The surface this nanobody covers is a patch of β-strands and adjoining loops on a DUF4382 domain-containing protein from a Gemmatimonadota bacterium. It mixes nonpolar side chains with small polar ones and includes an aspartate. All structures and binding effects described here are computed, not measured.

Target sequence: MTVGLAALVAAACPYDRLLTSNGGLAISGGGGGSGPDALFFLVQPNDATAGNIITPAIQVEVLDSLRRPDTAYVNAITMSFAVNNVGARLSGTLSVVPVNGIASFGDLVVDKSASGFILRADGPGALTKTSTPFTIFAP

Starting nanobody: QVQLQESGGGLVQAGGSLRLSCKASGITVSKYSMTWYRQAPGKERELVALILDNGNTYTVDSVKGRFTISRDNVQNTVYLEMNNLKPEDTAVYYCNALGRRRARRYWGQGTQVTVSS

Folding the sequences together gives this model.
């Protein structure tokens, strides 16, 4: 409630990435929040062909409860299906520990074609986040 | 040619309800994954709800329990029933069709929903 607007910008303390996944502006404040972290798809899953790697790499950013990048987050972010109407298998490296608050998934593969797949990212202490829908084409 | 026409938007007070319609031509909605997105001023377009070709639905957590996607295959129309509306639901709502083949994604022109407190 008492969050000051730009008052904490002393010298090289940049106004961090404070936007939420819904576009809201988070104000950088003193001390960390006590609520859970949030996840944000910085790079969404692109359409791909079944059996091929989804490119570019999907990137999930971890934000603290004050919506600042959580560059100290140490747990793995796990990727799974939120929507999978054909029983496809998601393969590749499904659990990634973020580097500077960003977990990058560069080798994910879906083995069956369909439209409307949605991925889910989750990690300890973070609220889950779902991707936008994407299509996997038949080979 | 494919066209998606949204309608049913308007001004409503908080706690109210609206039903959006997306009438399609040039595609059969039951053959596509049909999606509602929304975009508030100055914000990125975000997913709201999805209905798959098999009829299964998905609704994002922020509107779960309040919004319901459905379709009418005879009218070739997709609906978004919006209940218990809140000011943060204010946005332009877009219908989108997502195909299984290398068909392009199709977008409507959008319909404005404004929720006043």

Residues are numbered sequentially along each chain, not by an antibody scheme. Every mutation is in the binder, and each mutant is built on and compared with the current lead, initially the starting nanobody.

L50D replaces a CDR2 leucine that rests against the target's Gly116 and Ile118. The mutation is predicted to be severely damaging, and no reliable complex emerges. A carboxylate here would probably give up water without finding a charged partner.

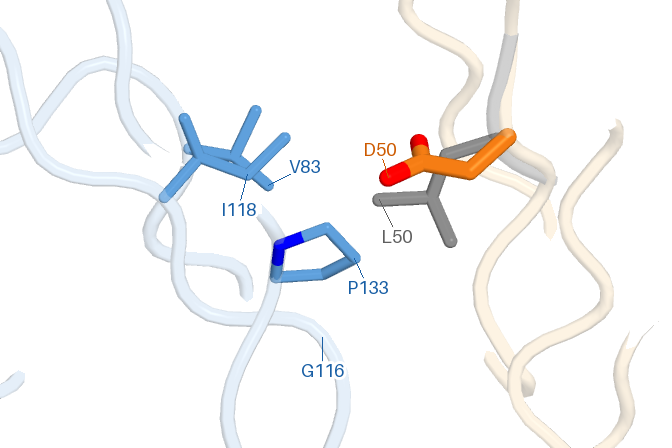
L50D overlaid on the lead's pose near target Gly116 and Ile118, with the old side chain gray, the new one orange and target residues blue. These views use one predicted model apiece and draw its polar contacts as dashes; the text follows the consensus of the predictions, so the two can differ.

The next mutant combines S33R, L52I, Y58L and L98I. In the binder, Ser33 hydrogen-bonds to target Ser115, Leu52 meets Asn85 and Gly116, Tyr58 contacts Val83, Ile118 and Thr130, and Leu98 lies against Pro133 and Phe134. The set is expected to reduce affinity sharply, and the binding mode becomes uncertain. Arginine may crowd the site, or the reshaped hydrophobic residues may fit poorly; these effects cannot be separated.

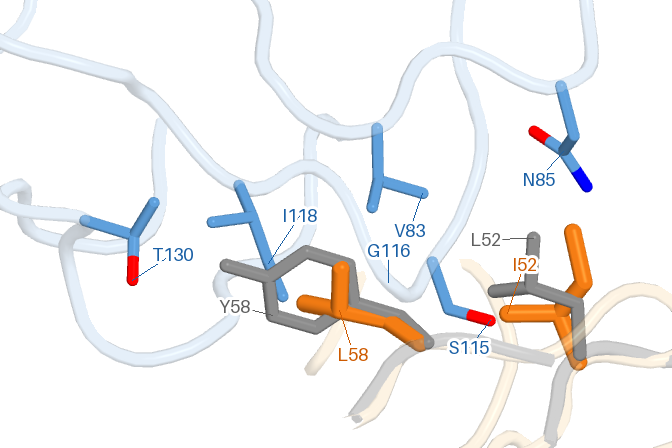
Y58L and L52I overlaid on the lead's pose near target Val83, Asn85 and Ile118.

G99S adds a side chain to a CDR3 glycine whose backbone hydrogen-bonds to target Thr135. The predicted effect is strongly negative, with no dependable placement of the binder. The loop may need a backbone conformation that glycine adopts more easily than other residues.

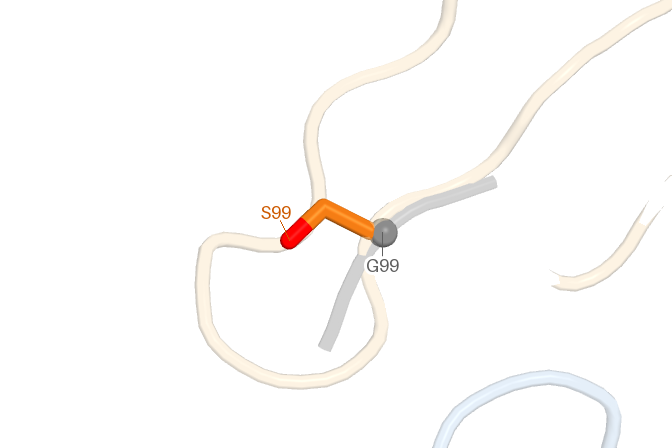
G99S overlaid on the lead's pose, with no target residue close enough to draw.

Arg102 of CDR3 leans on target Phe137, and R102V shortens it and removes its charge. This is predicted to be tolerated, with essentially no change, and the lead stays. Valine only grazes the ring, but the binder's Ala103 now contacts it, perhaps compensating.

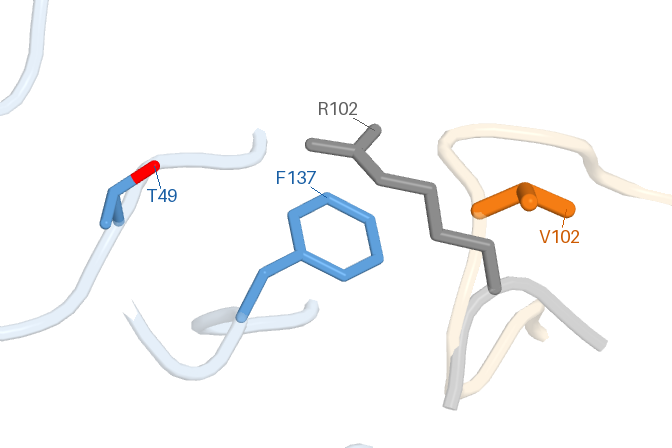
R102V with target Thr49 and Phe137.

S33E, Y58F, R100Y and R105D come together. The binder's Ser33 and Tyr58 hydrogen-bond to target Ser115 and Thr130, Arg100 skims the region around Ala114 and Phe137, and Arg105 forms a salt bridge with Asp47. The combination is predicted to impair binding greatly and gives no trustworthy pose. Placing an acid opposite target Asp47 is a plausible cause, though it is not isolated.

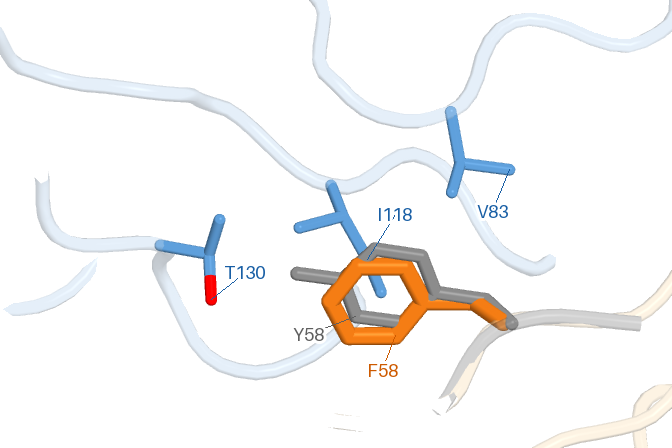
Y58F overlaid on the lead's pose near target Val83, Ile118 and Thr130.

S33Y, L50V, R101I and R102T alter the binder's contacts with target Ser115, with Gly116 and Ile118, and, through both arginines, with Phe137. A large loss of affinity is expected, and the model finds no convincing complex. Tyrosine may be too bulky at position 33, or valine too short at 50.

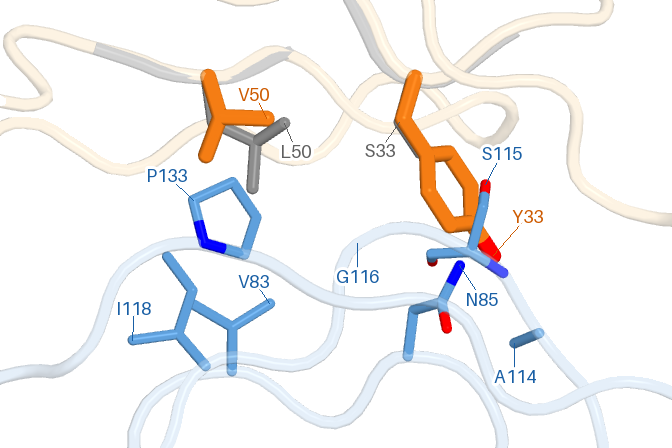
S33Y and L50V overlaid on the lead's pose near target Ser115, Gly116 and Ile118.

R105M exchanges the arginine paired with target Asp47 for a long, neutral side chain. On its own, it is predicted to be highly damaging, leaving the binder without a well-defined position. Methionine keeps much of arginine's reach but cannot form a salt bridge, which suggests that the charged group is what matters.

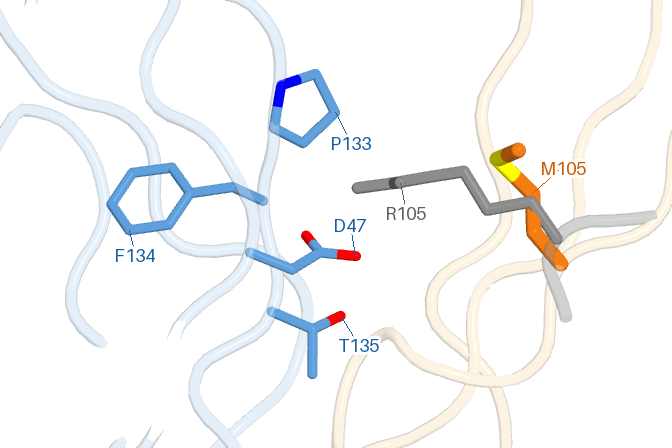
R105M overlaid on the lead's pose near target Asp47 and Phe134.

T35S removes a methyl group from a binder threonine at the edge of contact with target Pro133. The predicted effect is positive, and this mutant becomes the current lead. Serine touches the proline just as lightly, so the contacts do not explain the gain.

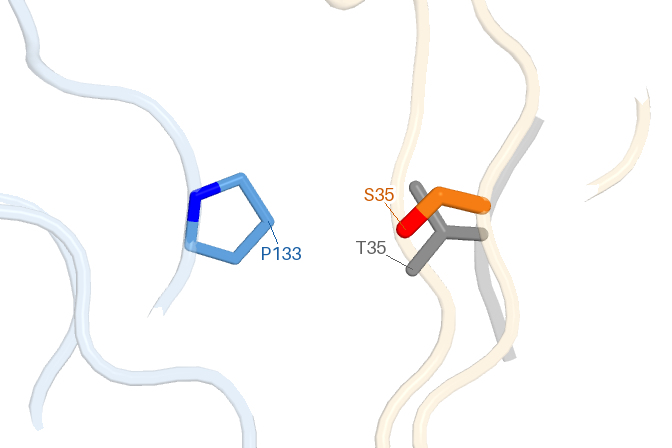
T35S with target Pro133.

S33A, Y58F, R100L and R102P follow as a group. The first two remove hydroxyls that bond to target Ser115 and Thr130; the others replace an arginine that brushes the Ala114 region and one that lies on Phe137. Together they are predicted to improve binding, and all four are carried forward.

The pose shifts. The binder's Ala33 still meets target Ser115, Phe58 lies against Val83, Ile118 and Thr130, and Leu100 settles onto Ala114 and Phe137. Pro102 has no persistent contact, and the backbone bond from Gly99 to target Thr135 disappears. Added nonpolar packing may outweigh the lost hydrogen bonds, but no single mutation can take the credit. Y58F also appeared in an earlier, unfavorable set, a reminder that a group's outcome does not judge each member.

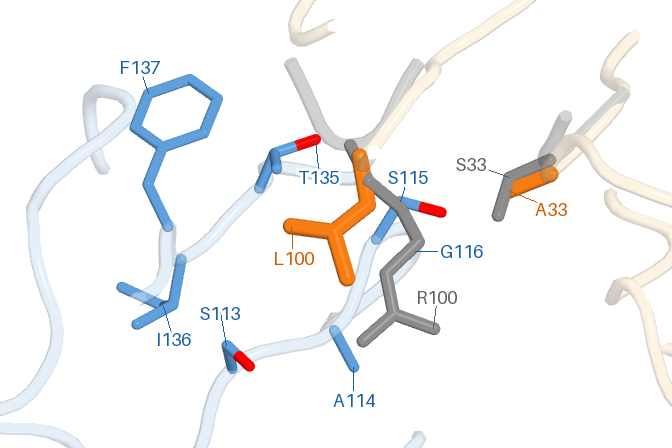
R100L and S33A with target Ala114, Ser115 and Phe137.

Next, S35T restores the threonine near target Pro133, alongside L50I, D53L and G99L. The binder's Leu50 covers target Gly116 and Ile118, Asp53 hydrogen-bonds to Asn85, and Gly99 lightly touches Ser115 and Thr135. This mutant is expected to reduce affinity substantially, and its docking is unresolved. Reversing a favorable mutation and again replacing the glycine could both contribute.

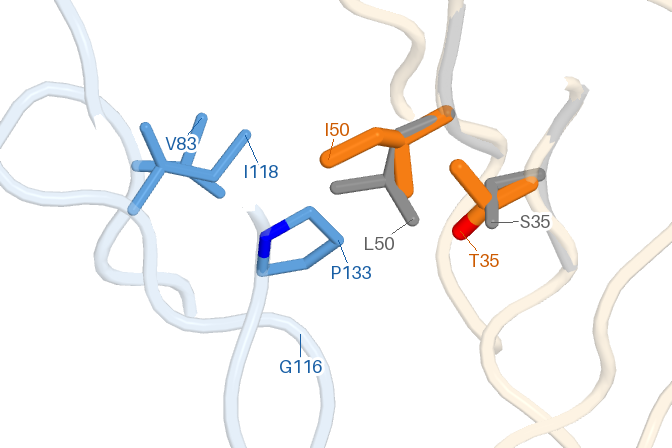
L50I and S35T overlaid on the lead's pose near target Ile118 and Pro133.

L50V, D53S, R101Q and R105E change the leucine on target Gly116 and Ile118, the aspartate bonded to Asn85, an arginine grazing Ser113 and Ala138, and the arginine paired with Asp47. The predicted effect is heavily negative. No credible pose remains, and repulsion between the new glutamate and target Asp47 is one likely factor among several.

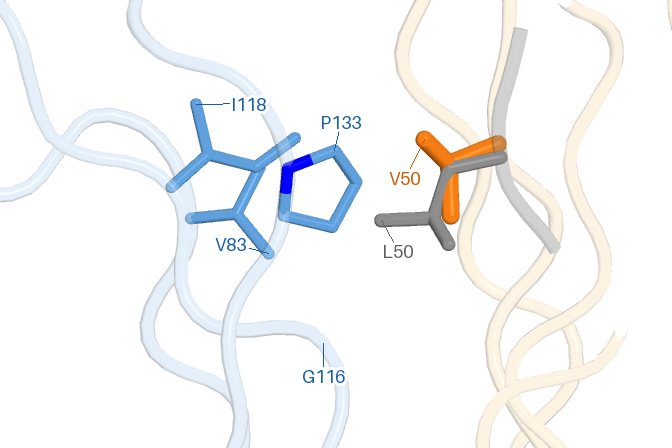
L50V near target Val83, Gly116 and Ile118.

N56G removes the side chain of a CDR2 asparagine that has no lasting contact with the target. It is predicted to be tolerated, making little difference, and is not kept. Glycine makes no steady contact either, consistent with a position that contributes little in this lead.

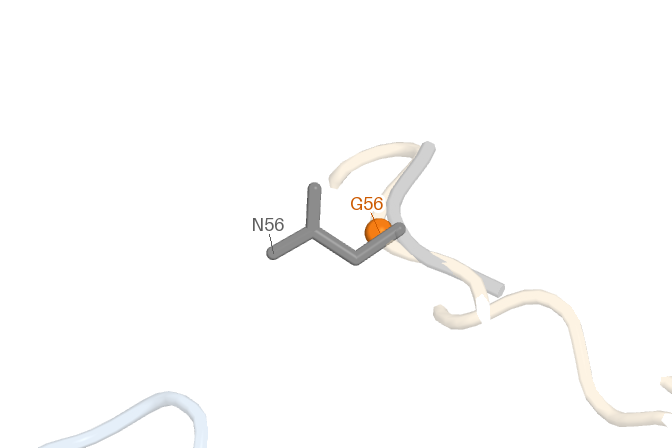
N56G, with no target residue close enough to draw.

Another mutant carries K31R, L100Y, A103Y and R105F. The binder's Lys31 has no regular partner, Leu100 contacts target Ala114 and Phe137, Ala103 also meets Phe137, and Arg105 pairs with Asp47. Binding is predicted to be badly impaired, with no reliable arrangement of the chains. Three new rings may crowd CDR3, although losing the salt bridge could be enough.

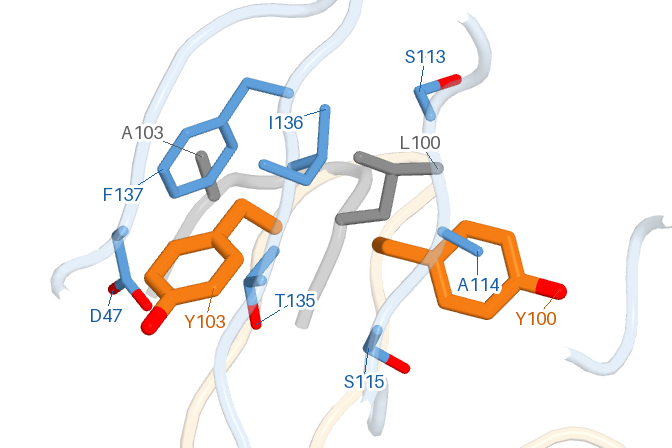
L100Y and A103Y with target Asp47, Ala114 and Phe137.

L100P puts proline in place of the binder leucine lying on target Ala114 and Phe137. The mutation is predicted to be damaging, and the lead is retained. Proline makes only glancing contact with target Ser115, Thr135 and Phe137, and the binder's Tyr37 loses its hold on Pro133. The compact ring probably lacks leucine's reach and may also bend the loop.

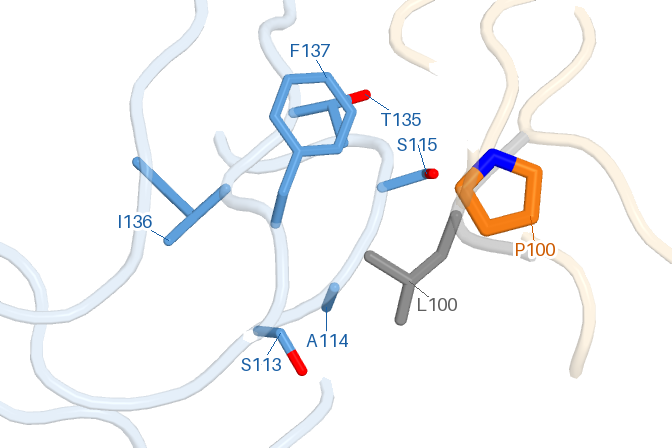
L100P with target Ala114, Ser115, Thr135 and Phe137.

N54S, F58L, R101H and R105W affect binder residues that respectively brush target Asn85, cover Val83, Ile118 and Thr130, skim Ser113 and Ala138, and pair with Asp47. Affinity is expected to fall steeply, and the complex is poorly defined. Giving up both the aromatic contact at 58 and the salt bridge offers a likely explanation.

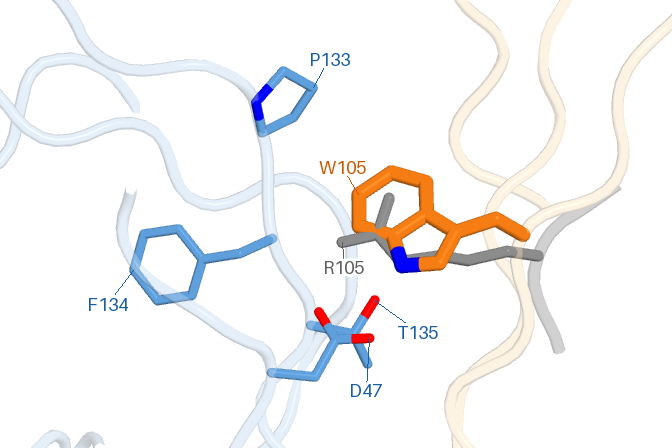
R105W overlaid on the lead's pose near target Asp47 and Phe134.

R104S replaces a CDR3 arginine that has no consistent contact with the target. It is predicted to be advantageous and is carried forward. Serine finds no steady partner either, so direct contacts do not account for the result; less charge crowding within the arginine-rich loop is one possibility.

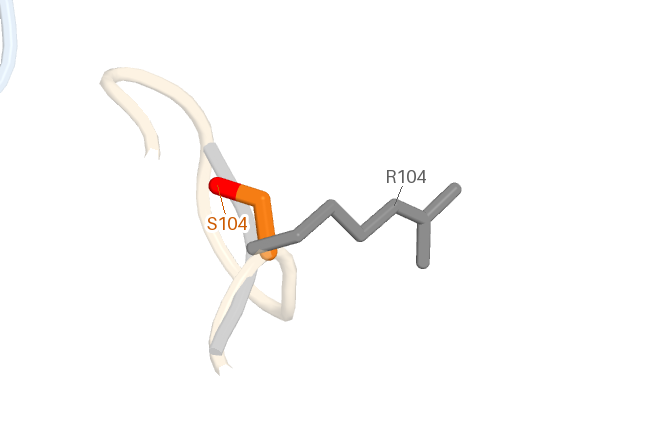
R104S, with no target residue close enough to draw.

This mutant is the best design overall. It carries S33A, T35S, Y58F, R100L, R102P and R104S, has a confidently modelled interface, and is predicted to bind far better than the starting nanobody.

Final nanobody: QVQLQESGGGLVQAGGSLRLSCKASGITVSKYAMSWYRQAPGKERELVALILDNGNTFTVDSVKGRFTISRDNVQNTVYLEMNNLKPEDTAVYYCNALGLRPASRYWGQGTQVTVSS

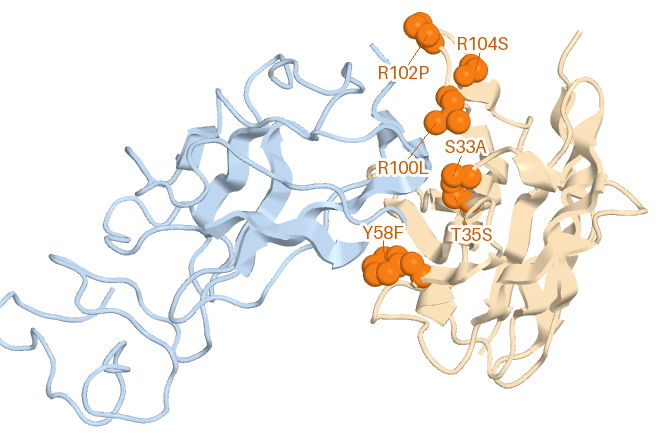
The final complex, with the target pale blue, the binder pale orange and side chains that differ from the start as orange spheres.

Against this target, the predictions favor a largely nonpolar face with a well-placed positive charge. Single mutations most clearly support the binder's Arg105 opposite target Asp47, Leu50 over Gly116 and Ile118, and glycine at 99, whose backbone bond to Thr135 is present again in the final model. Leucine is preferred to proline at 100, where it finally contacts target Ala114 and Ser115.

The rest of the modelled face has an aromatic residue at binder position 58 over target Val83, Ile118 and Thr130, with Tyr37, Leu47 and Leu98 around Pro133. The binder's Leu52 meets target Asn85 and Gly116, Asn54 and Asn56 hydrogen-bond to Asn85, and Pro102 rests on Phe137. Serine is favored at binder positions 35 and 104, and small residues suit 33, although larger ones were tried only in groups. The predictions argue against an acid at 50, a side chain at 99, proline at 100, and any loss or reversal of the charge at 105.